A phenylalanine on a helix is the landmark of this site on a VOC family protein from Microbacteriaceae. Nearby strands and loops supply more aromatic rings, histidines and charged side chains. The binder is a nanobody (VHH).

Target: MSSVPYLFFDGRAREALTFYRGVFGGELELHTLEEFGRSDGSPEAIAHGALSGSVAIFAADEHGAELRMDGLVLALLGAADAVTTAAWFRRLADGGTVTDPLQERPWGDHDGQVMDRFGVRWLLGHSG

Starting binder: EVQLVESGGGVVQPGGSLRLSCAASGFTGSILDVYWYRQAAGIERELIASINVVGRTRYVDSVKGRFTISRDNSENTMYLQMNSLRAEDTGLYYCAAIILLIGPSGGIFHYLYWGQGTLVTVSS

Here is the predicted structure of the unmutated complex.
């Protein structure tokens, strides 16, 4: 078992997880504050949300949360074949900033880096 | 099969204390978010305390300062320490948890599970 990123947003957890399902596929499960009887935020805010499948991501809404990825990148190296990895990279880049294009390196592998529209930083790569 | 089993309920005088436990078993994985609810006779079940995966706690006003939610991840056990108990705290107390499961192929799943409740009676 690998670690799973758990992202905290201030109201954007549903938007983010829905975006990541569009990127990676998989199953999305969302639980709202209303479901648990919580009143410390909007009833539609996410108490706990999860994307499962090829890529697992958790997220929740917390008042005042500020996502910062300074000195941190999420790596998907060899997590899928070349075609899938390229598709993931392109989709993550939609609304984001490509910081290092997905490209062939001198040793034959491909990798690239992108910061998505939520400020999450990704390193994707595949062989040949 | 995943089970949540509450214990520690009982009869106590006003001003007394009880510690409720909720033991989770029957899975490979981790407990994420934990919730305690109570249900008094004739009233809908109400959330009274929660603790999320990073340890942030929340309490309804009627129990703040008297109840403490906590967890011991090494034993998959969650707790509710109840101090300065009052007659209005009488009720059936339930734990609920979001539990992350690891499937046979290494897939990751999570579900909400409920305990069956433990009775707390505060009376003279």
């Amino acid at each position: 078992m690998s670690s799973v990123p758990y992202l905290f947003f201030d109201g954007r957890a549903r938007e983010a997880l829905t975006f990541y399902r569009g990127v990676f596929g998989g199953e999305l499960e969302l639980h709202t504050l209303e479901e648990f009887g919580r009143s410390d935020g909007s009833p539609e805010a996410i108490a706990h949300g999860a994307l499962s499948g090829s890529v697992a991501i958790f997220a929740a809404d917390e008042h005042g949360a500020e996502l910062r990825m300074d000195g941190l990148v999420l790596a998907l190296l060899g997590a899928a074949d070349a075609v899938t990895t390229a598709a993931w990279f392109r989709r993550l880049a939609d609304g984001g900033t490509v910081t290092d294009p997905l490209q062939e390196r001198p040793w034959g592998d491909h990798d690239g880096q992108v910061m998505d529209r939520f400020g999450v930083r990704w390193l994707l790569g595949h062989s040949g | 099969e995943v089970q949540l089993v509450e214990s520690g309920g009982g009869v106590v005088q006003p001003g007394g204390s009880l510690r409720l436990s909720c033991a989770a078993s029957g899975f490979t994985g981790s407990i994420l978010d934990v919730y305690w609810y109570r249900q008094a006779a004739g009233i809908e079940r109400e959330l009274i305390a929660s603790i999320n995966v990073v340890g942030r706690t929340r309490y309804v006003d009627s129990v703040k300062g008297r109840f403490t939610i906590s967890r011991d991840n090494s034993e998959n056990t969650m707790y509710l320490q109840m101090n300065s108990l009052r007659a209005e705290d009488t009720g059936l107390y339930y734990c609920a948890a979001i539990i992350l499961l690891i499937g046979p192929s290494g897939g990751i799943f999570h579900y909400l599970y409920w305990g069956q409740g433990t009775l707390v009676t505060v009376s003279s």

All structures and binding effects here are predicted by computation, and none is measured at the bench. Numbering is sequential along each chain, and every mutation is in the binder.

Design 1 puts L32Y into CDR1. The starting binder has no reliable placement on the target, so the leucine's contacts are unknown. The mutation is predicted to weaken binding. This variant cannot be placed either, leaving the loss unexplained, and the start remains the working design.

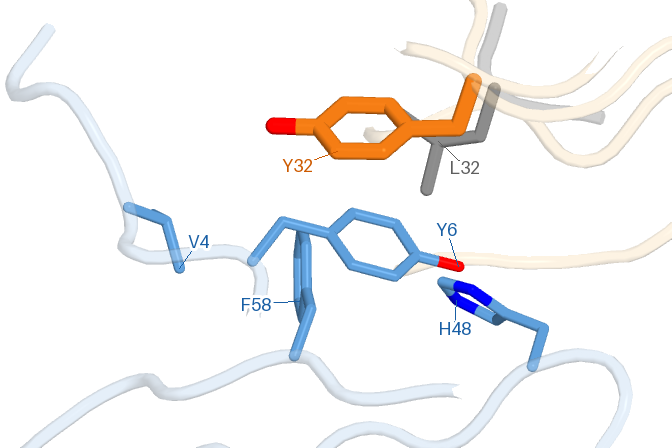
L32Y near target V4, Y6, H48 and F58, with the old side chain gray, the new one orange and target residues blue. Here and below, any dashes link polar atoms that lie close in one sampled model; only those that persist from model to model count as bonds in the text.

Design 2 makes F109K+Y111G, replacing two CDR3 aromatics whose contacts are likewise unknown. The modelled interface improves, and this becomes the working design. Neither new residue touches the target consistently, so the benefit may be indirect, perhaps through a less crowded, more flexible loop.

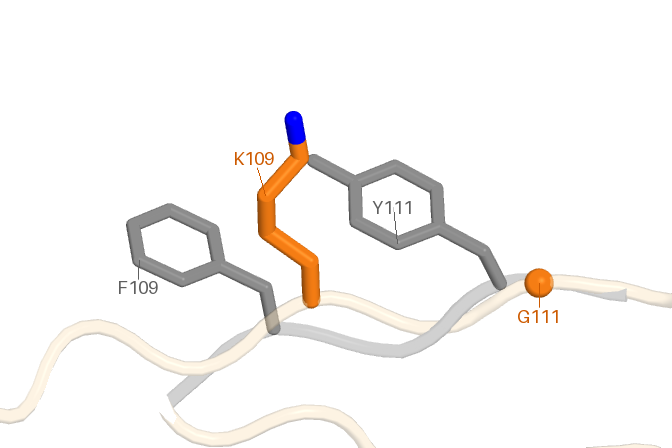
Y111G and F109K, with no target residue close enough to be drawn.

Design 3 tries Y35R, at a CDR1 tyrosine that rests against target F36 and R38. The result is a large predicted loss, and the tyrosine stays. The binder no longer settles into a dependable pose, plausibly because arginine removes aromatic packing and brings positive charge toward target R38.

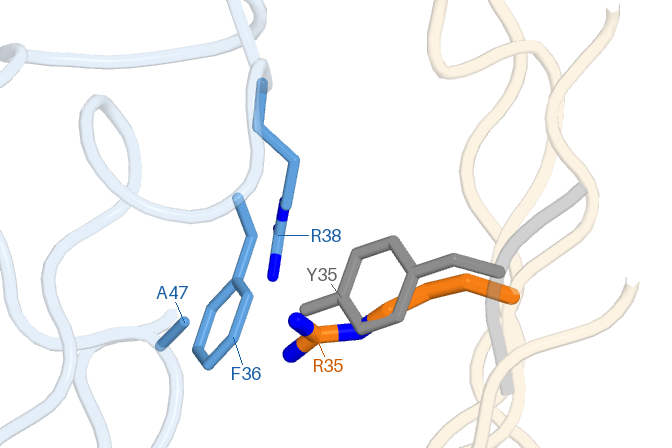
Y35R beside target F36, R38 and A47.

Design 4, Y35A, trims the same tyrosine, the partner of target F36 and R38, to a methyl group. This is expected to reduce affinity sharply and is set aside. Again no clear pose emerges. Since alanine is neutral, repulsion cannot explain both results, and the missing tyrosine side chain is the likelier common cause.

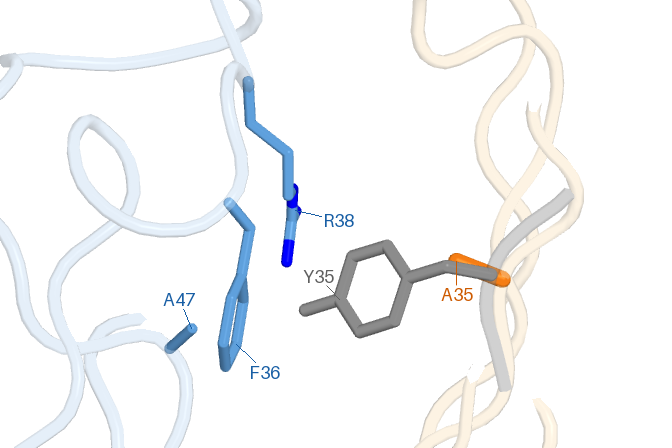
Y35A beside target F36, R38 and A47.

Design 5 combines Y35F+R56Y+L100I. Binder Y35 contacts target F36 and R38, and binder L100 lies on target F58. In CDR2, R56 forms a salt bridge with target E62 and a hydrogen bond to the backbone of target H63. The modelled interface deteriorates badly, so none is kept. With no trustworthy pose, the lost hydroxyl, the lost charge and the altered branching all remain possible causes.

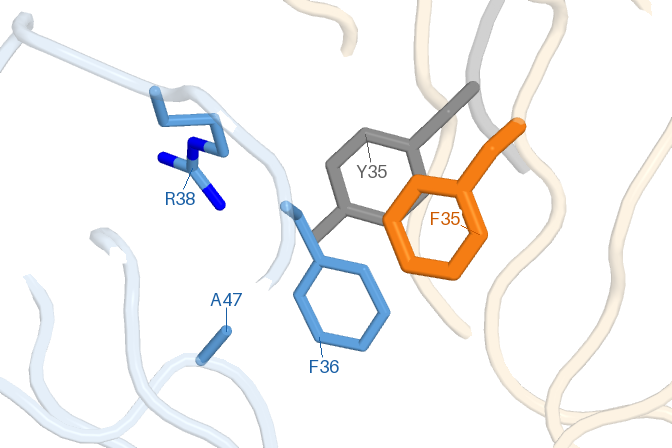
Y35F with target F36, R38 and A47.

Design 6 carries L32I+D33N+H110A. Binder L32 leans on target H48, D33 grazes target Y6, A47 and H48, and H110 sits against target H48, A50 and F58. The set is predicted to impair binding severely and is dropped. The variant has no well-defined placement. All three positions border target H48, so disturbing that patch from several sides may be responsible.

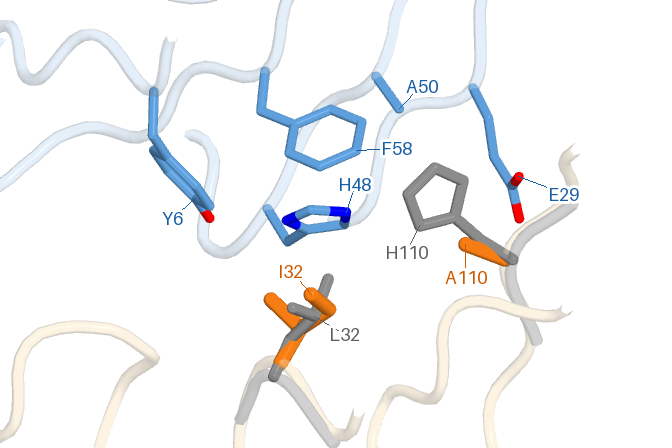
H110A and L32I among target Y6, E29, H48, A50 and F58.

Design 7 introduces V54R+I98M+I108F. Beforehand, V54 touches target F8, I98 meets target F36 and H48, and I108 only brushes target S52. The combination is predicted to strengthen binding and becomes the working design. R54 keeps target F8 and adds a salt bridge to target E62, M98 lies against target H31 and H48, and F108 covers target S52, A56 and F58. Elsewhere, binder Y35 loses target R38, and binder R58 loses its salt bridge to target E62. The new charge pair and broader packing probably outweigh these losses, though no single mutation can take the credit.

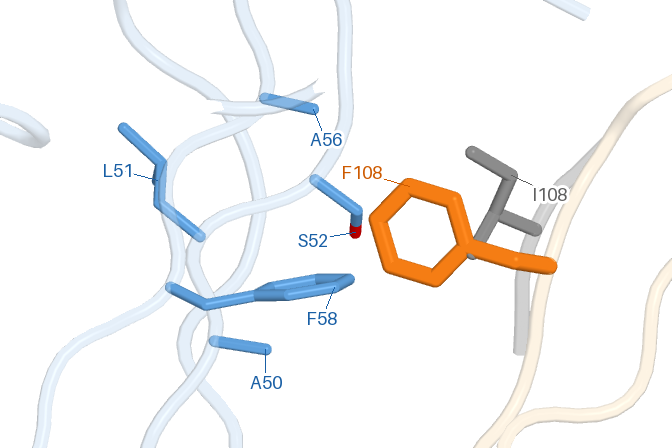
I108F with target A50, L51, S52, A56 and F58.

Design 8 is R56S+M98I, changing the arginine that holds target E62 and H63 and the methionine on target H31 and H48. Predicted binding is about the same, and the working design stands. S56 hydrogen-bonds to target E62, I98 trades target H31 for F36, and binder Y35 regains target R38. The exchanged contacts may roughly balance.

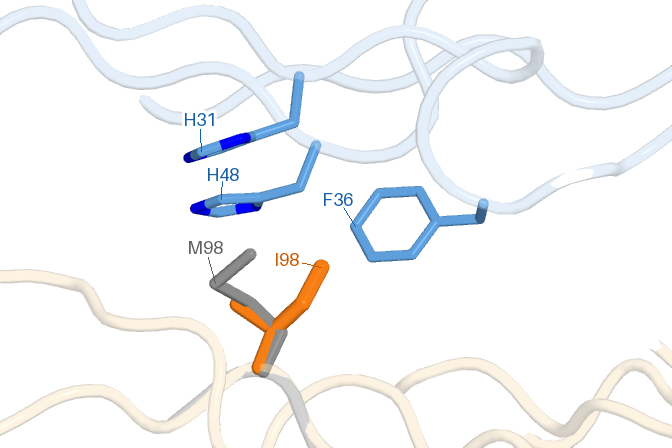
M98I near target H31, F36 and H48.

Design 9 makes R54W+M98L. The arginine touches target F8 and pairs with target E62, while the methionine contacts target H31 and H48. A large predicted loss follows, and both mutations are discarded. No reliable pose is available to explain it. Tryptophan's bulk and lack of charge are plausible causes, but the leucine may also contribute.

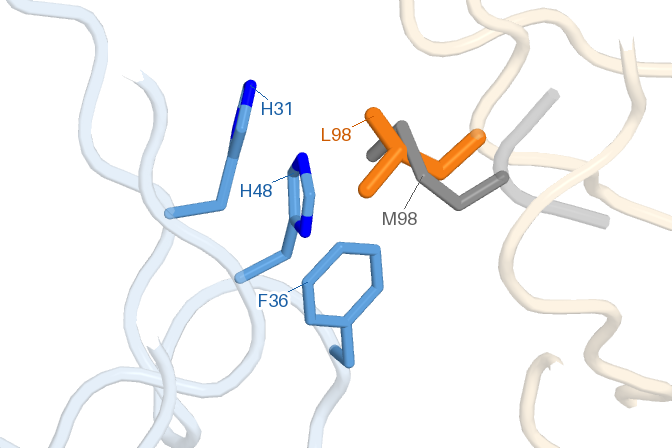
M98L near target H31, F36 and H48.

Design 10 tests F108L alone, replacing the ring that covers target S52, A56 and F58. Expected affinity hardly moves, and F108 is retained. The leucine only skims target F58, while binder Y35 recovers target R38. The ring's wider contact therefore seems dispensable in this background.

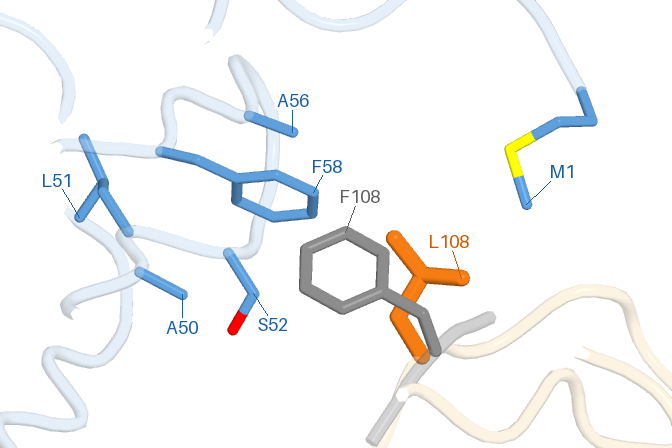
F108L with target M1, A50, L51, S52, A56 and F58.

Design 11 brings L112P to a CDR3 leucine that rests on target F36. The mutation is expected to enhance affinity and joins the working design. Proline touches both target H31 and F36, and binder Y35 again meets target R38. The compact ring may fit this spot more closely while steadying the loop's backbone.

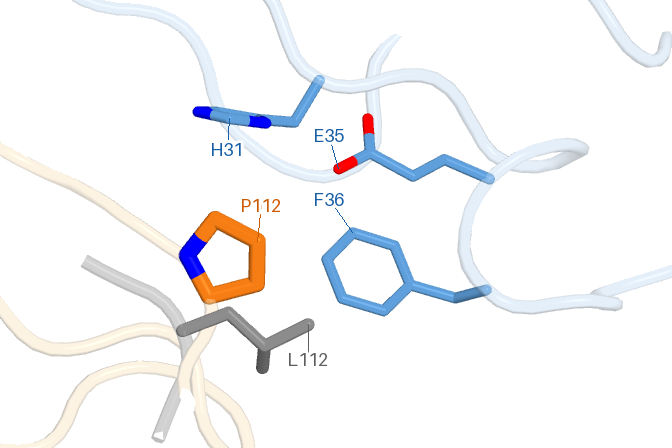
L112P beside target H31, E35 and F36.

Design 12 is H110S. The histidine lies against target E29, H48, A50 and F58, with a hydrogen bond to target H48 and a backbone hydrogen bond to target E29. There is a predicted gain, and serine is carried forward. It gives up the packing but keeps both bonds and adds another to target E29. A small hydroxyl side chain apparently suits this polar pair better than a bulky imidazole.

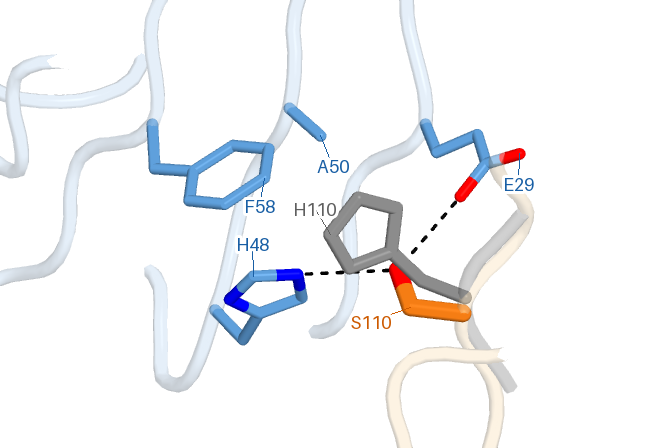
H110S among target E29, H48, A50 and F58.

Design 13 combines N52M+V53I+M98N. Binder N52 hydrogen-bonds to target E62, V53 sits on target Y6 and F8, and M98 now spans target H31, F36 and H48. Together they are predicted to weaken binding, and none is adopted. M52 contacts target R38 instead, I53 keeps both rings, and N98 loses target H31. Binder R56 also lets go of target E62 and H63, suggesting that a disrupted polar network is part of the cost.

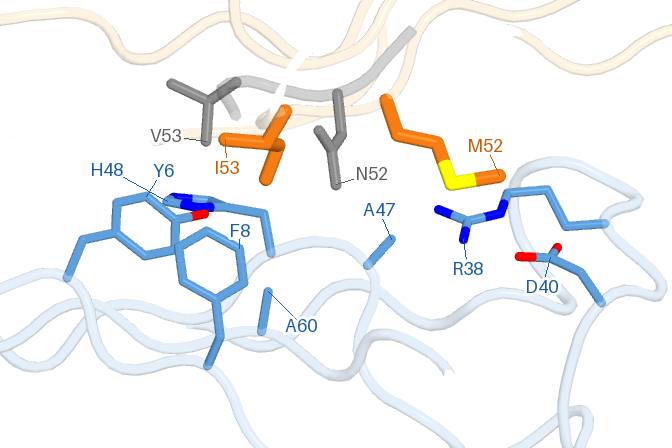
V53I and N52M with target Y6, F8, R38, D40, A47, H48 and A60.

Design 14 makes R56F+R58N+L100M. Binder R56 engages target E62 and H63, binder R58 forms a salt bridge with target D40 close to the like-charged target R38, and L100 touches target F58. The predicted effect is essentially neutral, leaving the working design unchanged. F56 lies against target E62 and H63, N58 hydrogen-bonds to target D40, and M100 keeps target F58. These contacts, with relief of the repulsion, may offset the lost salt bridges.

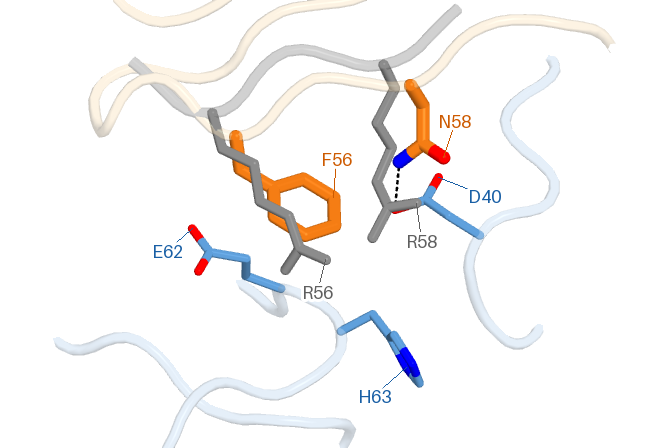
R56F and R58N near target D40, E62 and H63.

Design 15 carries D33F+Y35K. The aspartate lightly touches target A47 and H48, and the tyrosine rests on target F36 and R38. The modelled interface deteriorates, and the pair is rejected. F33 reaches target F36 and A47, while K35 keeps only target F36, which binder A96 and W114 now also touch. Binder L47 and R58 part from target R38, and R56 loses its bond to target H63. Extra packing on the helix seemingly cannot make up for the tyrosine and the contacts lost elsewhere.

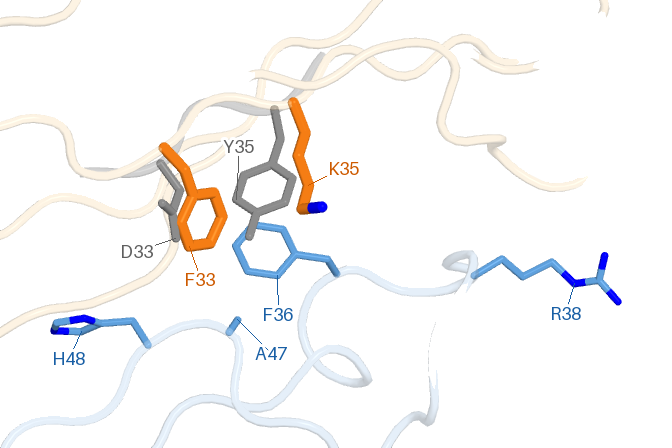
Y35K and D33F beside target F36, R38, A47 and H48.

Design 16 is R56S+F108I+S110A. Binder R56 holds target E62 and H63, F108 covers target S52, A56 and F58, and S110 hydrogen-bonds to target E29 and H48. The set is predicted to impair binding and is not kept. S56 hydrogen-bonds to target E62, I108 touches only target F58, and A110 merely rests against target H48. Similar changes at binder positions 56 and 108 are tolerated in designs 8 and 10, so the lost bonds at 110 are the leading suspect, although that mutation is not isolated.

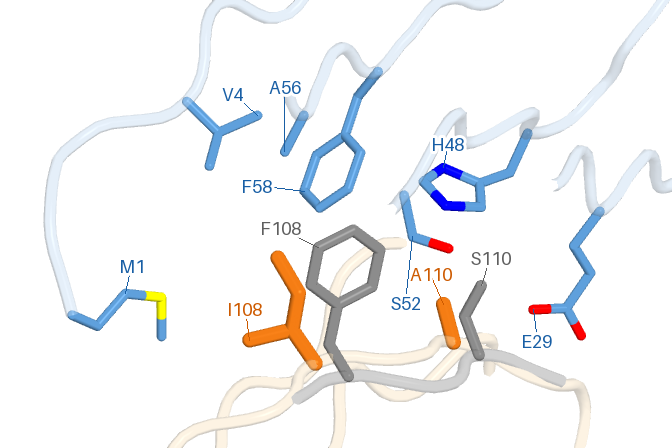
F108I and S110A with target M1, V4, E29, H48, S52, A56 and F58.

The best of the series is design 12, which carries V54R+I98M+I108F+F109K+H110S+Y111G+L112P. It has a well-defined modelled interface and a large predicted gain over the start.

Its sequence: EVQLVESGGGVVQPGGSLRLSCAASGFTGSILDVYWYRQAAGIERELIASINVRGRTRYVDSVKGRFTISRDNSENTMYLQMNSLRAEDTGLYYCAAMILLIGPSGGFKSGPYWGQGTLVTVSS

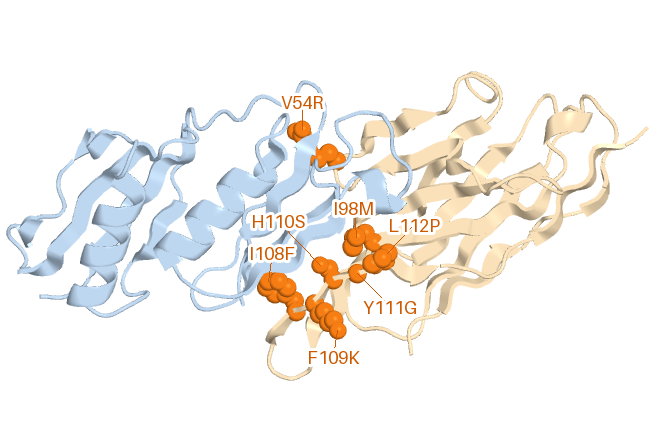
The whole final complex, with the target pale blue, the binder pale orange and side chains that differ from the start as orange spheres.

The predictions favor a binder that surrounds target F36 with aromatic and nonpolar side chains: Y35, framework Y37, M98 and P112, the latter two also reaching target H31. At target E29 and H48, they favor a small hydrogen-bonding serine at binder position 110, next to the K109 and G111 pair that seems to help indirectly. Hydrophobic residues cover the strands, with binder L32 on target H48, V53 on target Y6 and F8, and L100 and F108 on target F58, though leucine serves about as well at 108.

Around target E62, the favored arrangement is a polar, positively charged CDR2 built from N52, R54 and R56, with binder positions 56 and 58 accepting some substitutes that keep contact. The clearest thing to avoid is replacing binder Y35, since every variant that does so brings a predicted loss. Bulky nonpolar residues at binder positions 52 and 54 and alanine at 110 also look unfavorable, though that evidence comes only from combined mutations.